A binder for this site on a GCN5-related N-acetyltransferase from Eubacteriales faces mixed chemistry: a glycine-rich loop, exposed strand backbone, aromatic side chains and charges of both signs. Any polar group it covers gives up water and needs a new partner.

Target sequence: MIRELTKDDKDIFISMVKEFYTSDAVLYSIPEENIVNTFNEAIKDSPYVKIYIMEEEKGIAGYGQISLSYSNEAGGLVVWLEEIYIREDFRGLGLGGKFLDFVKNEFSADAKRFRLEISESNMDAKRLYIRNGYETLDYLQMVCDIK

Starting minibinder, 94 residues: SKLEEIQKRLRAVEAMLSAGEDGDNVSPGYNEDLVVEKVKEAAEKYGDEQLDELLELLEEFNDAAHNEEVSDEEVDEIRAKAKEVLEELKKRFS

Predicted complex (target, then binder):
Amino acid sequence: MIRELTKDDKDIFISMVKEFYTSDAVLYSIPEENIVNTFNEAIKDSPYVKIYIMEEEKGIAGYGQISLSYSNEAGGLVVWLEEIYIREDFRGLGLGGKFLDFVKNEFSADAKRFRLEISESNMDAKRLYIRNGYETLDYLQMVCDIK
Amino acid sequence: SKLEEIQKRLRAVEAMLSAGEDGDNVSPGYNEDLVVEKVKEAAEKYGDEQLDELLELLEEFNDAAHNEEVSDEEVDEIRAKAKEVLEELKKRFS
């Protein structure tokens, strides 16, 4: 079952994000303050971010996080797949794929484009997204961090 | 400890092998090369033959995934072999 994040999920959400960002596969940790800020934004009716909890009979299995933007190139609403995290005991059950389908269905009436980012090293995931109808965009990404 | 360190490596490998199959762990910062690097460090540190075997399969898996001429089915064959060795290691270090 996939449901929206609630206030009661704060501790488990923070714990899961920490699990993900301290894993071997992630280049850097993030401060807990960032996770709390994201949680506080998501539990109100945010125009920017939505977080979903994946809940199975045995317990909370993971989270999925998206962001929303508006684009002339797309001609409307763009849904960004920001993060999908499945906890160790729930892996290999197709839950990530179920989340991808859920987002498509939830936003199909409104969205003009679904987007995501993957690292250059993650070609196995790229193959998955190509099979699901995604294609690459020919843009360089640039950032200027404030503070 | 050796046990806790190896368990962490094996959990990361399991996530790596499932990501492109199930979509289980997606983030812009997700980096398969780091997972392989950590297994390599553990294999060198402990001199374990099965960790060496897992490392070789993970390198083969990554190489295959990056090669556009290698089919998804061929990548899946290497994934399956890596999963077998992973399960044996998980039993040893449970």

All structures and outcomes here are computed predictions, with nothing measured in a lab. Each variant alters the current lead, initially the starting design. Changed positions belong to the binder, and the residues they contact belong to the target.

## Variant 1

Problem: The changes are G to A at position 23 and D to F at position 72. Loop residue G23 grazes target I84, G96 and L128; helical D72 forms salt bridges with R127 and R131. Does the binder attach better?

Solution: No, it is predicted to attach less well. A23 contacts G96 and L100, while binder D22 and D24 each lose a hydrogen bond. F72 rests on R127 without either bridge. Loop crowding or lost polar contacts could be responsible.

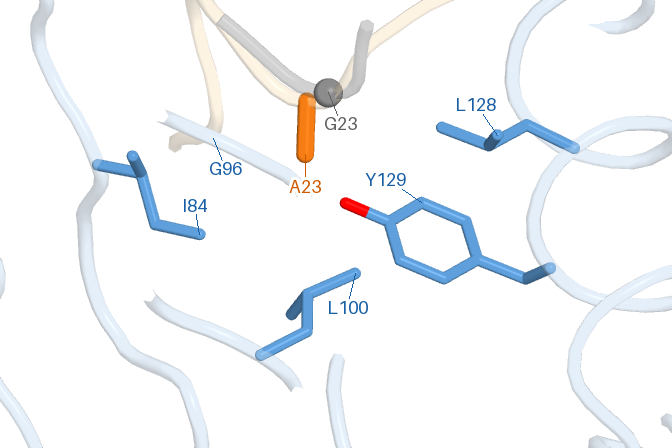
G to A at position 23, old side chain gray and new orange, with target I84, G96, L100 and L128 in blue. Only one of the repeated predictions is pictured each time, with dashes for its possible hydrogen bonds; the text goes by what most predictions agree on, which may be fewer bonds.

## Variant 2

Problem: Binder E21, in helix 1, only brushes target D124 and L128. How does E to D at position 21 alter the interaction?

Solution: The modelled interaction is essentially unaltered, and the lead stays. D21 only brushes D124, so shortening this acid probably sacrifices little.

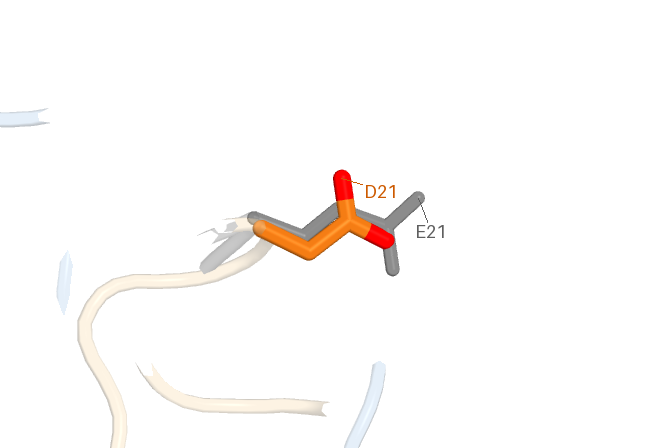
E to D at position 21, with no target residue near enough to draw.

## Variant 3

Problem: Binder F61, in helix 3, rests on target D124. Does F to W at position 61 reduce affinity?

Solution: No, predicted affinity is about the same, and the change is not kept. W61 adds a hydrogen bond to D124, perhaps offset by binder G20 losing its bonds to D124 and R131.

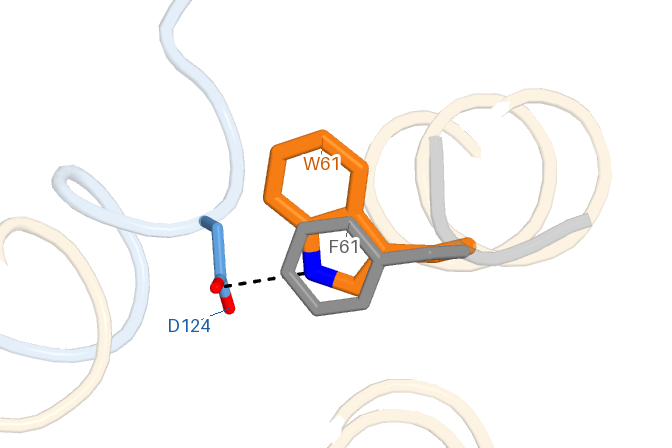
F to W at position 61, beside target D124.

## Variant 4

Problem: D to Q at position 72 removes the charge paired with target R127 and R131. Which binds more tightly, the variant or the current lead?

Solution: Neither; the predictions look equivalent, and D72 stays. Q72 hydrogen-bonds to both arginines, suggesting that a neutral polar partner suffices here.

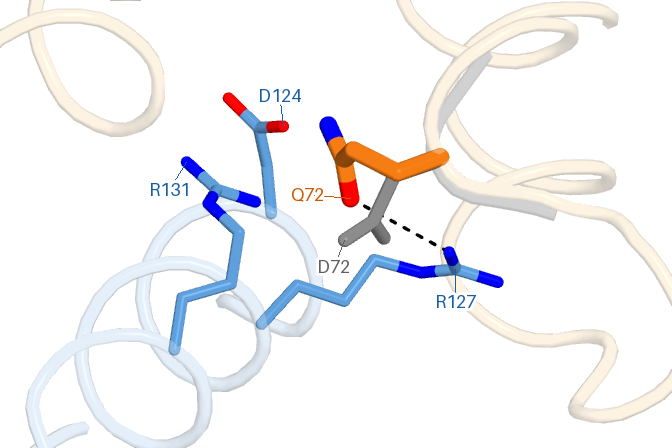
D to Q at position 72, with target D124, R127 and R131.

## Variant 5

Problem: The changes are A to S at position 12 and E to D at position 32. A12 touches target D24. E32, in helix 2, bonds through its backbone to S121, touches N122 and lies near the like-charged D124. Does binding go down?

Solution: No, predicted binding stays level, and neither change is kept. S12 adds a hydrogen bond to target D24, D32 loses the N122 contact, and binder Y30 loses its bond to S119. Gains and losses may cancel.

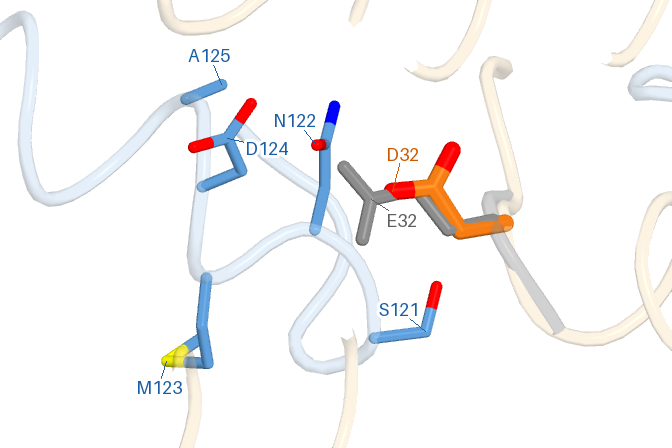
E to D at position 32, with target S121, N122 and D124.

## Variant 6

Problem: The changes are D to R at position 22 and D to N at position 24. Binder D22 touches target G92 and G94 and bonds backbone to backbone with G96 and G97. Binder D24, in the loop, hydrogen-bonds to the backbone of I86, G92 and G96. Does the binder attach better?

Solution: No, it is expected to attach less well. R22 keeps only the G97 bond, and N24 scarcely reaches the target. Backbone NH groups in the glycine-rich loop plausibly prefer acids, though the two effects are not separated here.

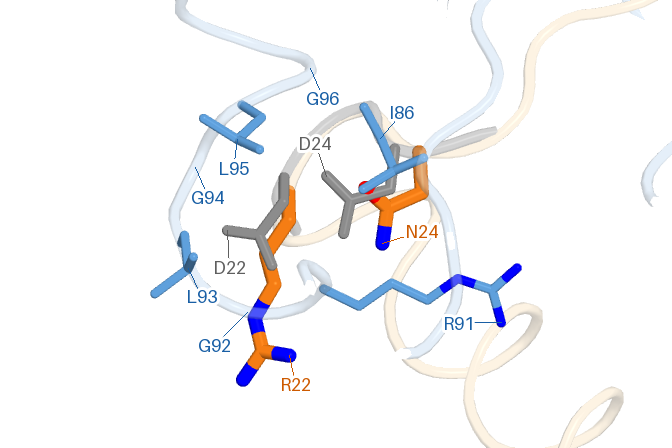
D to R at position 22 and D to N at position 24, with target I86 and R91 through G96.

## Variant 7

Problem: Binder loop residue V26 touches target I84 and Y129 and shares a backbone hydrogen bond with I84. How does V to H at position 26 alter the interaction?

Solution: The predicted interaction is enhanced, and this variant becomes the current lead. H26 keeps those contacts, reaches L81, E83 and L116, and hydrogen-bonds to Y129 and the L81 backbone. Binder P28 gains a backbone bond with S119. The imidazole ring likely fills more space while satisfying polar groups that valine cannot.

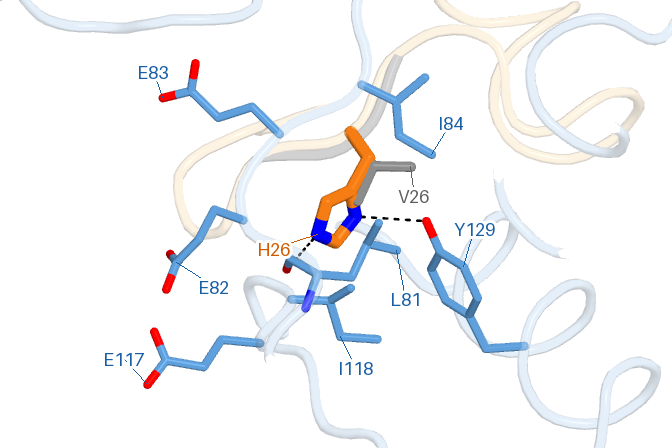
V to H at position 26, with target L81, E83, I84 and Y129.

## Variant 8

Problem: The changes are D to G at position 22 and D to E at position 72. D22 lies against the target's glycine-rich loop, and D72 pairs with R127 and R131. Does the variant or the current lead bind more tightly?

Solution: The current lead does, by a wide predicted margin. G22 retains only the G97 bond. E72 keeps both bridges, although binder V75 loses contact with R127. Lost packing and added flexibility at position 22 are plausible causes, but neither change is tested alone.

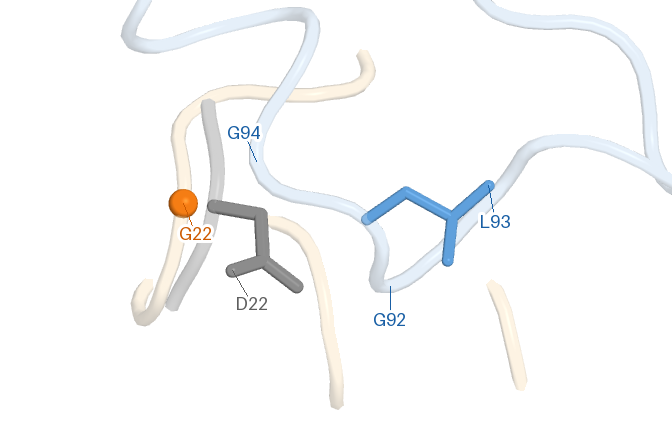
D to G at position 22, with target G92, L93 and G94.

## Variant 9

Problem: The changes are G to W at position 20 and L to F at position 34. G20, in helix 1, bonds through its backbone to target D124 and R131; L34, in helix 2, touches L27. Does binding go down?

Solution: Yes, predicted binding falls sharply. W20 trades those bonds for contacts with I84, L100, L128 and Y129, and F34 adds target D24. Binder H26 loses packing against L81 and E83, so the added bulk may disturb its fit.

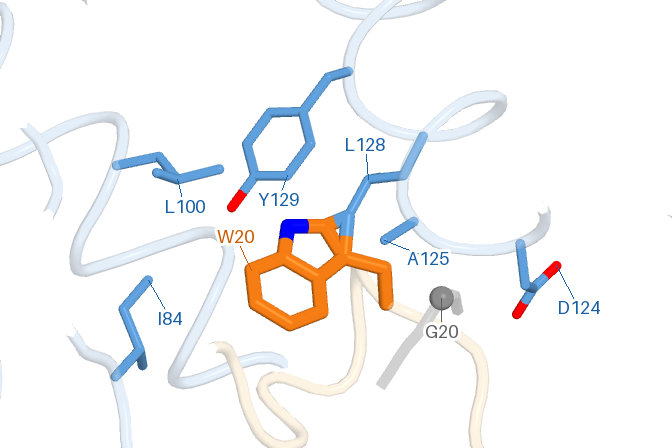
G to W at position 20, with target I84, L100, L128 and Y129.

## Variant 10

Problem: Binder loop residue N31 hydrogen-bonds to target S121 and, backbone to backbone, to A25. After N to Y at position 31, does the binder attach better?

Solution: No, modelled attachment is weaker. Y31 keeps the A25 bond and touches L27 and S119, but the S121 bond disappears, as does binder P28's bond to S119. The small amide probably positions the loop better.

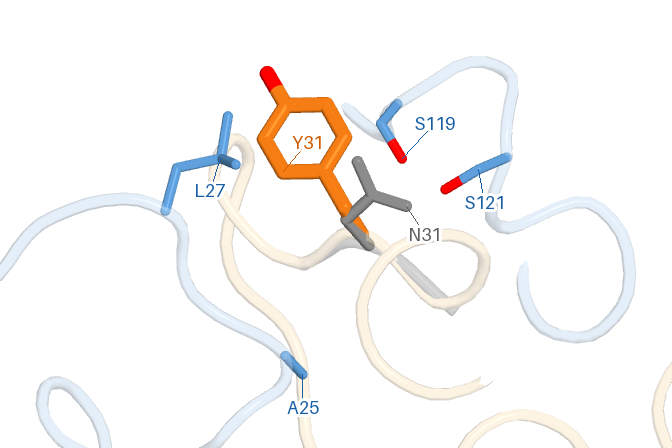
N to Y at position 31, with target A25, L27, S119 and S121.

## Variant 11

Problem: Binder Y30 rests on target F20 and A25, and E32 contacts S121 and N122. How do Y to Q at position 30 and E to H at position 32 alter the interaction?

Solution: The predicted interaction is greatly diminished. Q30 retains only a backbone bond to S119, while H32 adds a hydrogen bond to N122. Losing aromatic packing may be costly, although H32 could also contribute.

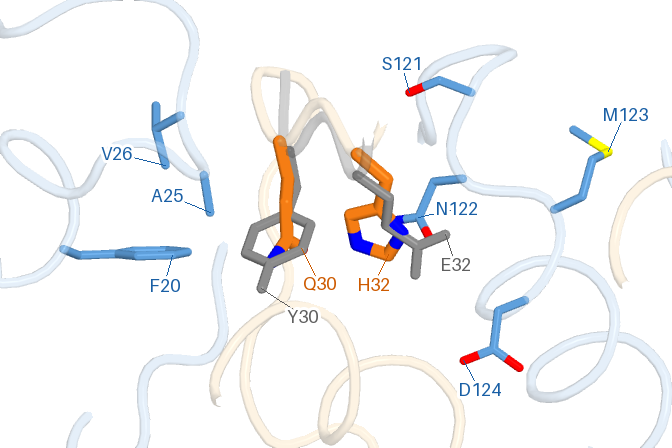
Y to Q at position 30 and E to H at position 32, with target F20, A25, S121 and N122.

## Variant 12

Problem: Binder D24 hydrogen-bonds to target I86, G92 and G96. Does D to W at position 24 reduce affinity?

Solution: Yes, computed affinity drops steeply. W24 lies against F20, Y85, I86 and R91 but makes none of those bonds. More surface apparently cannot replace a precise polar fit.

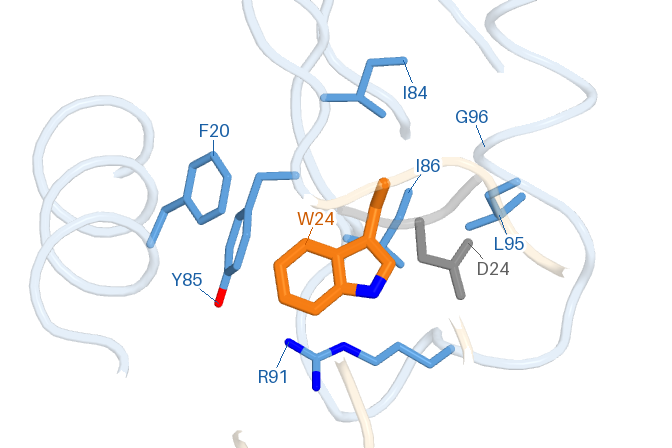
D to W at position 24, with target F20, Y85, I86 and R91.

## Variant 13

Problem: D to N at position 24, now alone, puts an amide in place of the acid bonded to target I86, G92 and G96. Which binds more tightly, the variant or the current lead?

Solution: The current lead is predicted to. N24 touches I86 but loses the hydrogen bonds. Since the two side chains have similar shapes, the carboxylate itself probably matters.

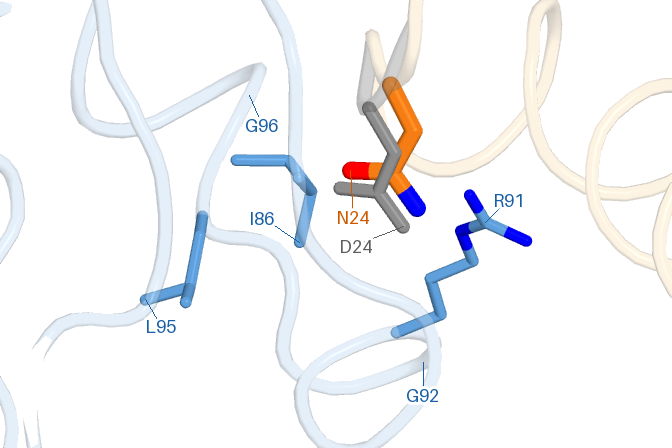
D to N at position 24, with target I86, G92 and G96.

## Variant 14

Problem: Binder loop residue N25 leans on target F20. After N to T at position 25, does binding go down?

Solution: No, modelled binding stays level, and N25 remains. T25 also touches F20, so either small polar residue seems adequate.

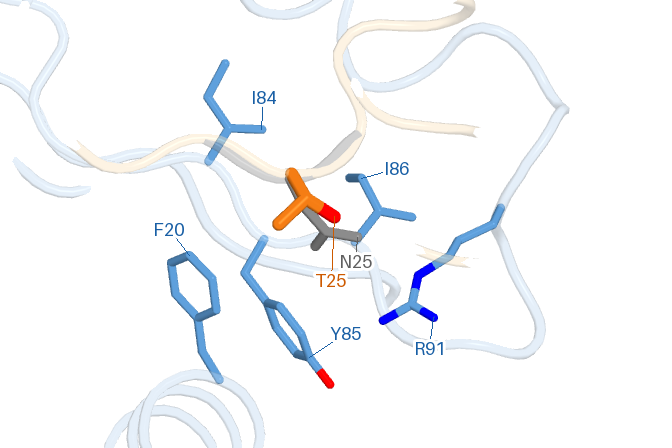
N to T at position 25, with target F20, I84 and Y85.

## Variant 15

Problem: The changes are A to G at position 15 and E to P at position 32. A15, in helix 1, touches target R91; E32 contacts S121 and N122 near the acidic D124. Does the binder attach better?

Solution: Yes, it is predicted to attach better, and both changes enter the current lead. G15 hardly reaches R91. P32 sits against S121 and N122, without the S121 hydrogen bond. Proline may steady the start of helix 2 and relieve charge repulsion, but the gain belongs to the pair.

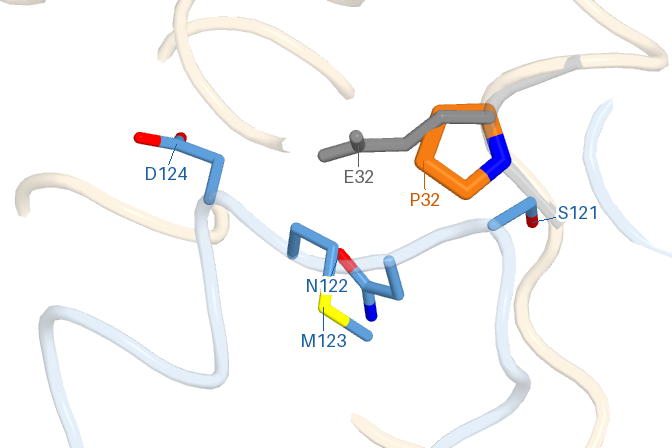
E to P at position 32, with target S121, N122 and D124.

## Variant 16

Problem: Binder A19, in helix 1, grazes target L128, and K38, in helix 2, touches target D24. How do A to D at position 19 and K to R at position 38 alter the interaction?

Solution: The computed interaction is greatly diminished. R38 gains a salt bridge and a hydrogen bond with target D24, while D19 only brushes D124 and L128. These contacts do not explain the loss, though an acid near D124 might be unfavorable.

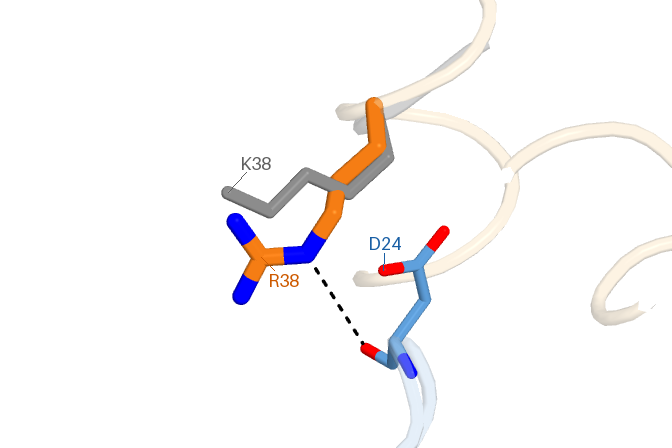
K to R at position 38, beside target D24.

## Variant 17

Problem: Binder D24 bonds to target I86, G92 and G96; P28, in the same binder loop, touches E117 and shares a backbone bond with S119. Do D to S at position 24 and P to I at position 28 reduce affinity?

Solution: Yes, predicted affinity is reduced. S24 touches I86 and I28 touches E117, but their hydrogen bonds are gone. Losing the carboxylate, the proline's rigidity or both could account for this.

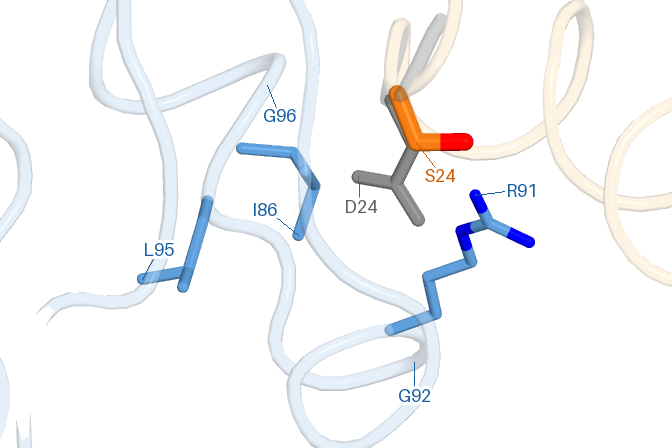
D to S at position 24, with target I86, G92 and G96.

## What the target wants

The best design carries V to H at position 26, A to G at position 15 and E to P at position 32, and is predicted to bind far better than the start.

Final sequence: SKLEEIQKRLRAVEGMLSAGEDGDNHSPGYNPDLVVEKVKEAAEKYGDEQLDELLELLEEFNDAAHNEEVSDEEVDEIRAKAKEVLEELKKRFS

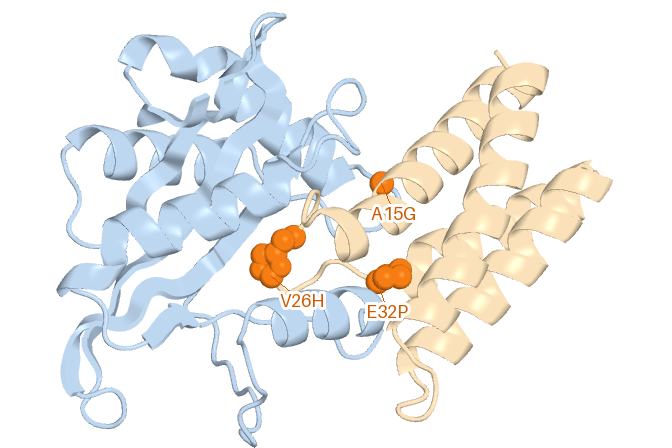
The final complex, target pale blue and binder pale orange, with side chains that differ from the start as orange spheres.

The predictions favor an interface built around the binder's first loop. Position 24 calls for aspartate to meet the target backbone at G92 and G96. Position 26 benefits from histidine, which both packs and hydrogen-bonds near target L81 and Y129, and position 31 prefers asparagine to tyrosine.

Paired changes give less certain support to binder D22, a rigid P28, an aromatic Y30, and G15 together with P32. Binder positions 21, 25 and 61 tolerate similar side chains, and position 72 accepts a neutral hydrogen-bonding partner for the target's arginines.

The predictions argue against trading the loop's hydrogen bonds for bulk or removing the charge at position 24. More tentatively, they discourage enlarging binder G20 or G23, or placing an acid at position 19.